Q: The target is a bacterial DUF86 domain-containing protein: MSHNPKVCFFDALTACEYIIEFTAGISFEQYLGDPKTRFAVERQFEILGEALNRIKKLSPELLNDVTDWQDIILFRNIVIHAYDRLNDGIVFDSAINDVPRLAEELKAILNILTEK

The starting binder is a nanobody: QVQLVESGGGLVQAGGSLRLSCAASGATDSLRIMTWFRQAPGKEREFVAAVWLDYDAITYLPSVKGRFTISRDNAKNTVYLQMSSLKPEDTAVYYCGGKLKDGSGFLLSADYWGQGTQVTVSS

A model of the two together, with the target as the first chain:
């Protein structure tokens, strides 16, 4: 477990980058027919939510620049942890429409934390 | 450009049922997710249920799953929350939220909010 918020932000960004990579150029129909990709994406959302939850516990003020971070943690707890097959549309929608913007936010925060 | 109006709240005895409605008007084609939230006095706003309009996918807060059902009528641009087996702890103001296709933030936030409708469950 990391006690360093910078490492937690790096972990969150890395998870976002995997989600983007794993869903690049595929349709929802292709996603539904590929359980390996679905499980991998779901795992990355779990890592993302856990990383943000750790930042919340360590230095919650650093989350002020992460849009809707509470909802990202909620997403993990309600959607991913439920392991409901009806969630595939929710997970894919978030991967395509929300994760790229989140990744840009996380990059910006990491740049600030690295520069001093 | 989107207006959300809740209705259907009221006073009901424990074990009873209510059906909430959220009528959307304006630029409703721009909506991606419609969500029910609730807020009890002195507590933070809590997610209850959501529907992803493009995928017709639905999720619930675990404590209401099996008791609450979200549904929609696309012809009326209306989302419903059928609440059954109501408990005193369900007492809250219930808010409808709408998330835009190009909105900011993560998927369970809202860009537009209704005025809220009070639900009171007596013992």
């Amino acid at each position: 477990m990391s006690h360093n918020p910078k490492v937690c932000f790096f972990d969150a960004l890395t998870a976002c980058e995997y989600i983007i990579e794993f869903t690049a150029g595929i349709s929802f129909e292709q996603y539904l027919g590929d359980p390996k990709t679905r499980f991998a994406v779901e795992r990355q959302f779990e890592i993302l939510g856990e990383a943000l939850n750790r930042i919340k516990k360590l230095s919650p003020e650093l989350l002020n620049d992460v849009t809707d971070w509470q909802d990202i943690i909620l997403f993990r707890n309600i959607v991913i942890h439920a392991y409901d097959r009806l969630n595939d549309g929710i997970v894919f929608d978030s991967a395509i429409n929300d994760v790229p913007r989140l990744a840009e936010e996380l990059k910006a925060i990491l740049n600030i934390l690295t520069e001093k | 450009q989107v207006q959300l109006v809740e209705s259907g709240g009221g006073l009901v005895q424990a074990g009873g049922s209510l059906r909430l409605s959220c009528a959307a008007s304006g630029a409703t084609d721009s909506l991606r997710i419609m969500t029910w939230f609730r807020q009890a006095p002195g507590k933070e706003r809590e997610f209850v249920a959501a529907v992803w309009l493009d995928y017709d996918a639905i999720t619930y807060l675990p404590s209401v799953k099996g008791r609450f059902t979200i549904s929609r009528d696309n012809a009326k641009n209306t989302v419903y929350l059928q609440m059954s087996s109501l408990k005193p702890e369900d007492t809250a103001v219930y808010y409808c939220g709408g998330k835009l296709k190009d909105g900011s933030g993560f998927l369970l936030s809202a860009d537009y909010w209704g005025q809220g409708t009070q639900v009171t469950v007596s013992s």

Where do they meet?

A: At a mostly helical site, where the target's F75, I78 and I90 offer nonpolar surface among the acidic D68, D71, D93 and D98. All structures and binding changes here are computed, not measured. Numbering runs sequentially along each chain, without antibody conventions. Each design modifies the template, meaning the best so far.

Q: Y55Q replaces a CDR2 tyrosine resting against the target's F28, G89, F92 and D93. Which is predicted to bind more tightly, variant or template?

A: The template. The variant has no reliable placement, probably because glutamine lacks a broad ring to set against two phenylalanines.

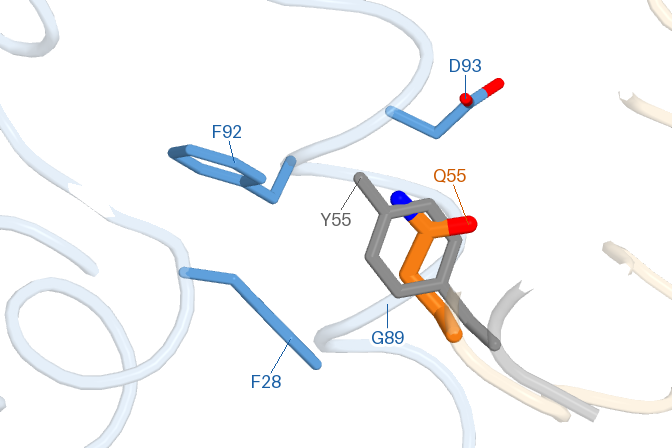
Y55Q near the target's F28, G89, F92 and D93, with the old side chain gray, the new one orange and target residues blue. Throughout, dashed lines are the polar contacts of just the one model drawn; the discussion ignores those that don't recur across predictions.

Q: In W52N/L108N, the tryptophan lies against the target's I90 and D93, and the CDR3 leucine against D71 and L74. Would this strengthen the modelled grip?

A: No, it weakens it, and the pose becomes uncertain. Both swaps give up nonpolar surface, but their effects can't be separated.

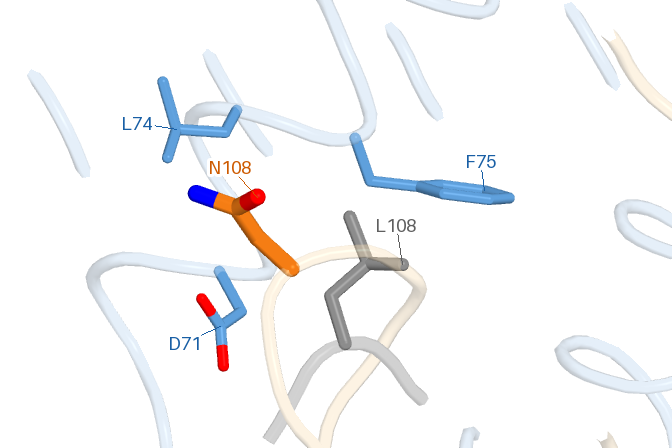
L108N beside the target's D71, L74 and F75.

Q: For D29S/D56G/I58T, neither aspartate has a lasting contact, and the isoleucine grazes the target's N87 and I90. Is predicted binding stronger or weaker?

A: Weaker, with no dependable pose. So little contact leaves the loss unexplained.

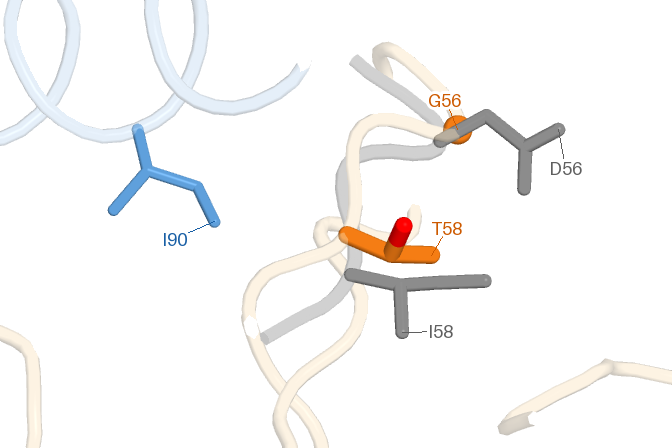
I58T and D56G with the target's I90.

Q: W52N/S104Y/L108N combines the earlier asparagine pair with a swap at a CDR3 serine that brushes the target's T67, D68 and R101. Is this a stronger binder in the prediction?

A: Yes, far stronger, and it becomes the template. Y104 lies against the target's T67, D98 and R101. N52 stays against D93, while N108 keeps the leucine's neighbors and hydrogen-bonds to D71 through its backbone. The binder's I58 and T59 also gain hydrogen bonds, to the target's L86 and N87. Only S104Y separates this from the weaker double swap, so the ring probably fills space that serine leaves empty.

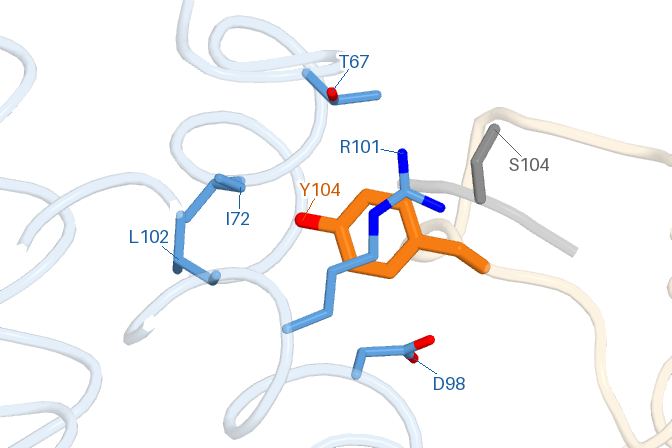
S104Y among the target's T67, I72, D98, R101 and L102.

Q: D54N neutralizes a CDR2 aspartate now close to the target's like-charged D93. How does computed binding compare with the template's?

A: They look equivalent, so the template stays. N54 hardly reaches D93, and the repulsion apparently costs little.

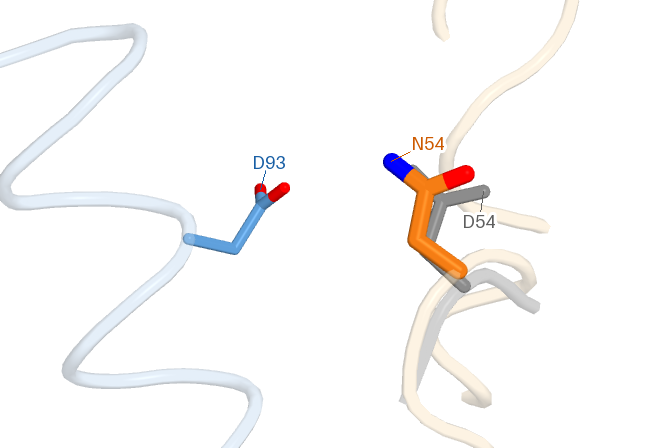
D54N beside the target's D93.

Q: Take R32K/A57W/T59Q. The CDR1 arginine forms salt bridges with the target's D93 and D98 and touches N97. The alanine sits against G89 and I90, and the threonine touches I90 and hydrogen-bonds to N87. Would the predicted hold tighten?

A: No, it loosens greatly, leaving no trustworthy pose. Tryptophan may not fit alanine's space, or lysine may bridge two acids less well.

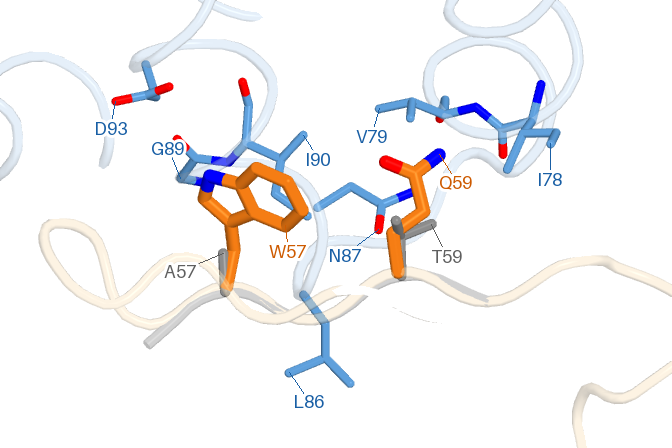
T59Q and A57W, laid onto the template's pose, near the target's I78, V79, N87, G89 and I90.

Q: With L107N/S109N, the leucine meets the target's F75, I78 and V79, its backbone bonding to D71, while the serine skims D68 and D71. Stronger or weaker, as modelled?

A: Much weaker, and the placement is unclear. A polar amide plausibly suits that greasy patch poorly, though the second swap may contribute.

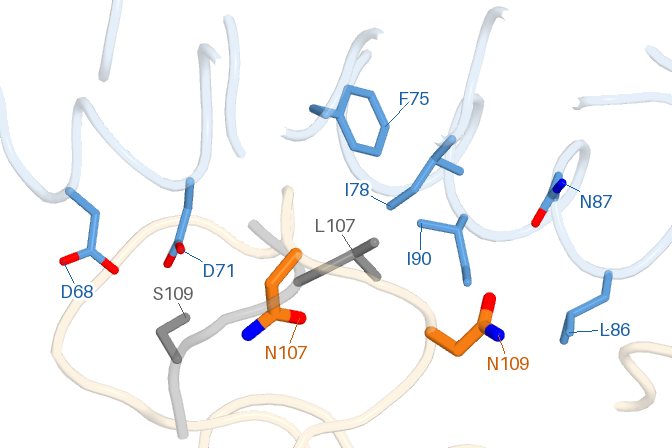
L107N and S109N near the target's D68, D71, F75 and I78.

Q: Y55T/I58T/S109F changes the tyrosine on the target's F28 and F92, the isoleucine whose backbone pairs with L86, and the serine skimming D68 and D71. Is stronger binding expected?

A: No, far weaker, without a settled pose. Losing the tyrosine ring again is one suspect, and a bulky phenylalanine beside two acids is another.

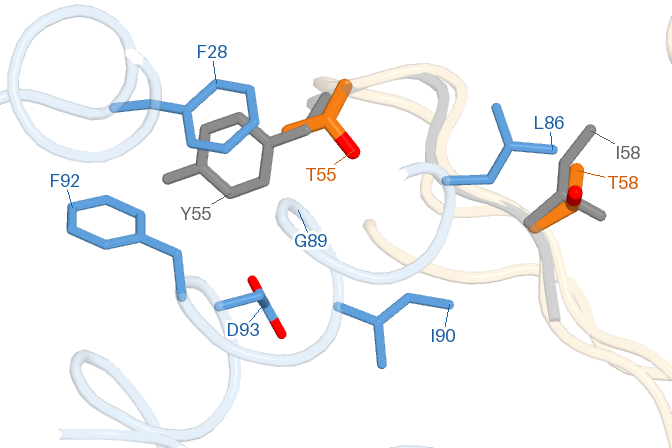
Y55T and I58T, laid onto the template's pose, near the target's F28, L86, I90 and F92.

Q: Y104D puts an acid where the ring covers the target's T67, D98 and R101. Which binds more tightly in the model?

A: The template, by a wide margin. D104 forms a salt bridge with the target's R101 but loses T67 and D98, and the binder's G105 and F106 lose backbone bonds to D98 and D71. One charge pair seemingly can't replace the ring's coverage, especially with target acids nearby.

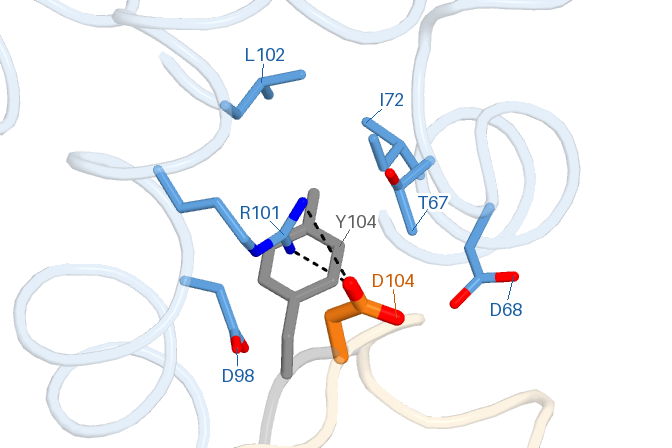
Y104D among the target's T67, D68, D98 and R101.

Q: I58T alone changes the residue whose backbone hydrogen-bonds to that of the target's L86. Would it improve the predicted grip?

A: Yes, and it becomes the template. The backbone bond persists, and the binder's T59 gains contact with the target's V79. Threonine keeps isoleucine's branching with less bulk, perhaps letting the strand settle closer. The earlier losses involving I58T all included other swaps.

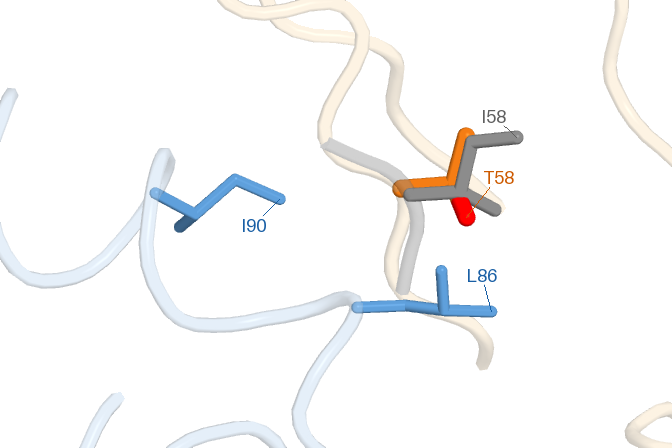
I58T beside the target's L86 and I90.

Q: In A57V/F106L/N108V, the alanine touches the target's G89 and I90, and the phenylalanine nestles among I72, F75, S94, D98 and V99. The asparagine touches D71 and L74, and both CDR3 residues bond to D71 through their backbones. Does predicted binding rise or fall?

A: It falls sharply, with no convincing pose. Leucine may underfill the ring's pocket, but either valine could also be responsible.

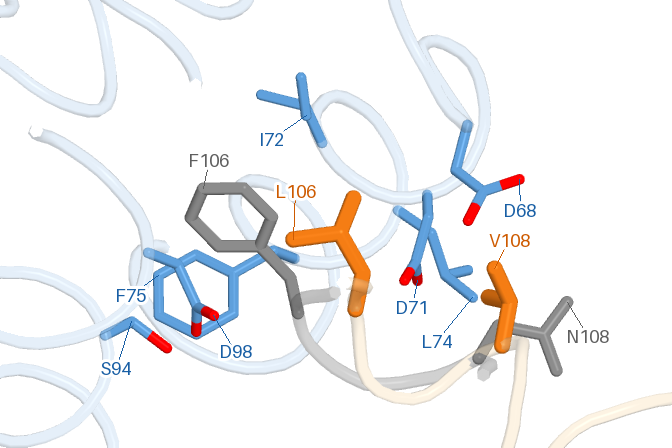
F106L and N108V, laid onto the template's pose, near the target's D71, I72, L74 and F75.

Q: I33R/G103S alters two marginal contacts, the isoleucine with the target's D93 and the glycine with D98 and R101. Is it computed to be a stronger binder?

A: Yes, and both swaps enter the template. R33 still only grazes the target's D93, and S103 grazes D98. The binder's Y104 gains a hydrogen bond to the target's T67 backbone and N108 gains one to D71, though F106 loses its backbone bond. The benefit may come from loop positioning or from added positive charge near an acidic surface.

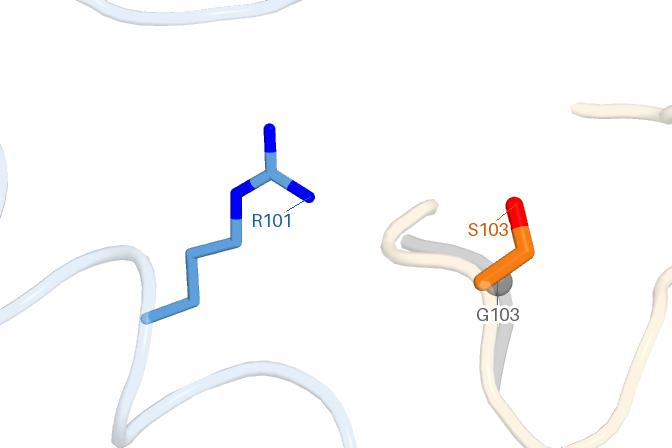
G103S beside the target's R101.

Q: R32A/N52G removes the arginine bridging the target's D93 and D98 and the asparagine now hydrogen-bonded to D93. Does the prediction favor variant or template?

A: The template, decisively, and the variant's pose is unresolved. Neither replacement has a side chain able to partner those acids, which likely explains the loss.

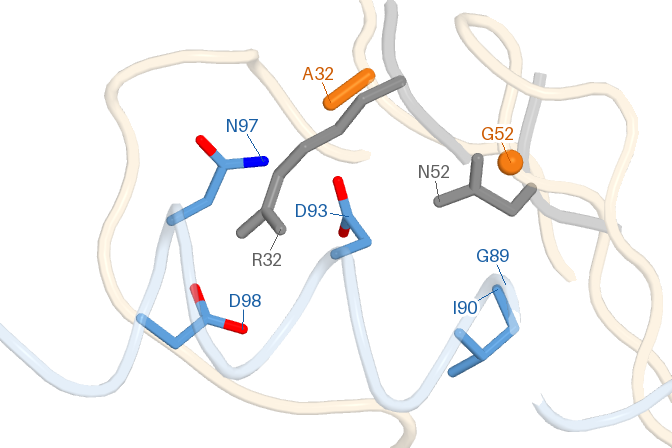
N52G and R32A near the target's I90, D93, N97 and D98.

Q: Y55R/S103D/F106M changes the tyrosine on the target's F28 and F92, the serine grazing D98, and the phenylalanine enclosed by residues including F45, I72, F75 and L102. Would modelled binding strengthen?

A: No, it weakens greatly, and no pose stands out. Two rings disappear and an acid arrives near the target's D98, so several causes are plausible.

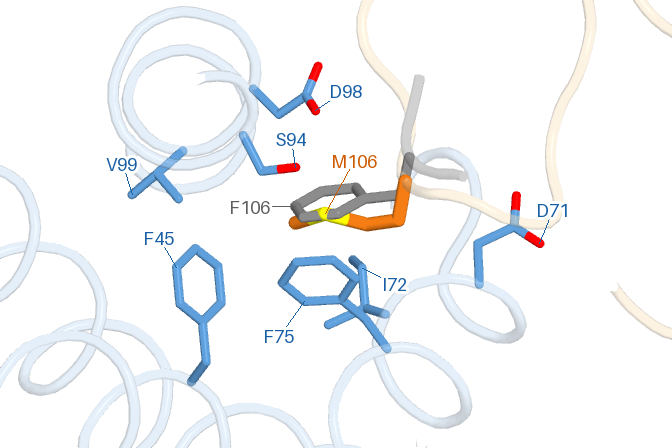
F106M among the target's F45, I72, F75, S94 and D98.

Q: For Y104F/G105E, the tyrosine bonds to the target's T67 backbone and touches D98, R101 and L102, while the glycine's backbone bonds to D98. Is the expected grip stronger or weaker?

A: Far weaker, with the placement in doubt. Phenylalanine lacks the hydrogen-bonding hydroxyl, and glutamate may crowd or repel the target's D98. This design can't tell those effects apart.

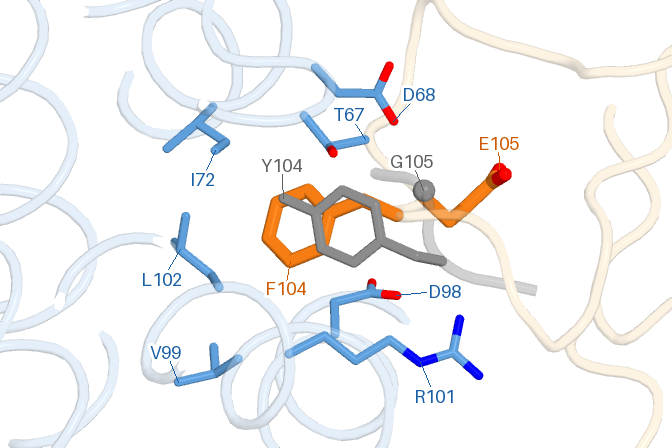
Y104F and G105E near the target's T67, D98, R101 and L102.

Q: N52H/Y104R/S109N replaces the asparagine bonded to the target's D93, that same tyrosine, and the serine skimming D68 and D71. Is it predicted to bind more strongly?

A: No, more weakly, so the template stays. H52 keeps the bond to the target's D93, and N109 gains one to D68. R104 bonds to T67's backbone and to D98, and forms a salt bridge with the target's E105. The contacts don't explain the loss, though a flexible arginine may fit less snugly than a ring.

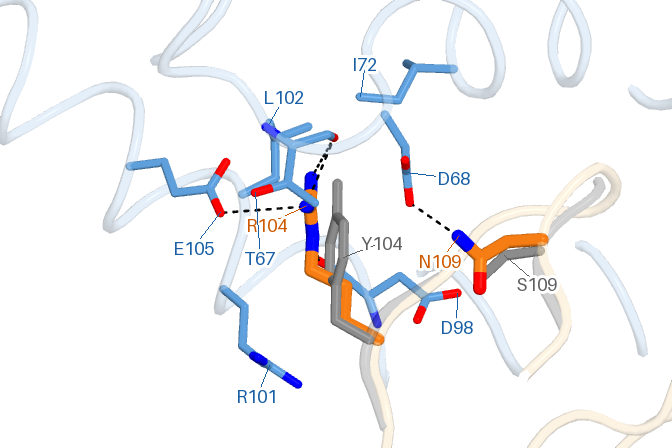
Y104R and S109N near the target's T67, D68, D98, R101 and E105.

Q: Which design is best overall?

A: The one carrying I33R/W52N/I58T/G103S/S104Y/L108N, with a confidently modelled interface and far stronger predicted binding than the start: QVQLVESGGGLVQAGGSLRLSCAASGATDSLRRMTWFRQAPGKEREFVAAVNLDYDATTYLPSVKGRFTISRDNAKNTVYLQMSSLKPEDTAVYYCGGKLKDSYGFLNSADYWGQGTQVTVSS

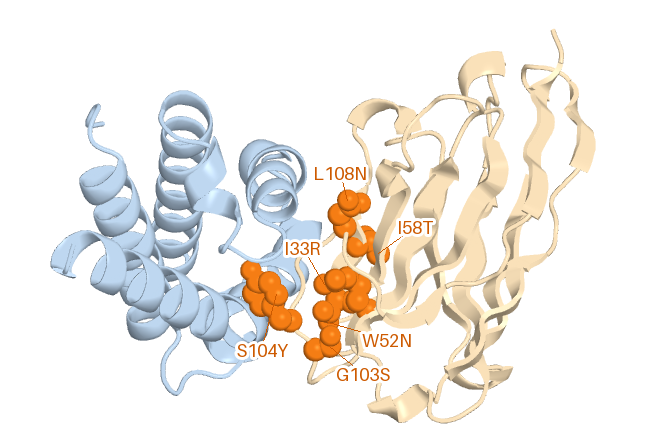
The final complex, with the target pale blue, the binder pale orange and side chains that differ from the start as orange spheres.

Q: What does this target want from a binder?

A: The predictions favor three aromatic anchors: Y55 against the target's F28 and F92, Y104 across T67, D98, R101 and L102, and F106 among F45, I72 and F75. Single swaps support the two tyrosines, while the case for F106 rests on its contacts and on combined swaps.

Around them, the favored design answers the target's acids, with R32 bridging D93 and D98, K65 pairing with D84, and N52 and N108 hydrogen-bonding to D93 and D71. It keeps A57 and G105 small, uses threonine at 58 and 59 along the target's L86 and N87, and retains leucine at 107.

The predictions argue against trading the rings for polar or charged side chains, even to gain a salt bridge. More tentatively, they discourage replacing R32, enlarging A57, or adding acids near the target's D98.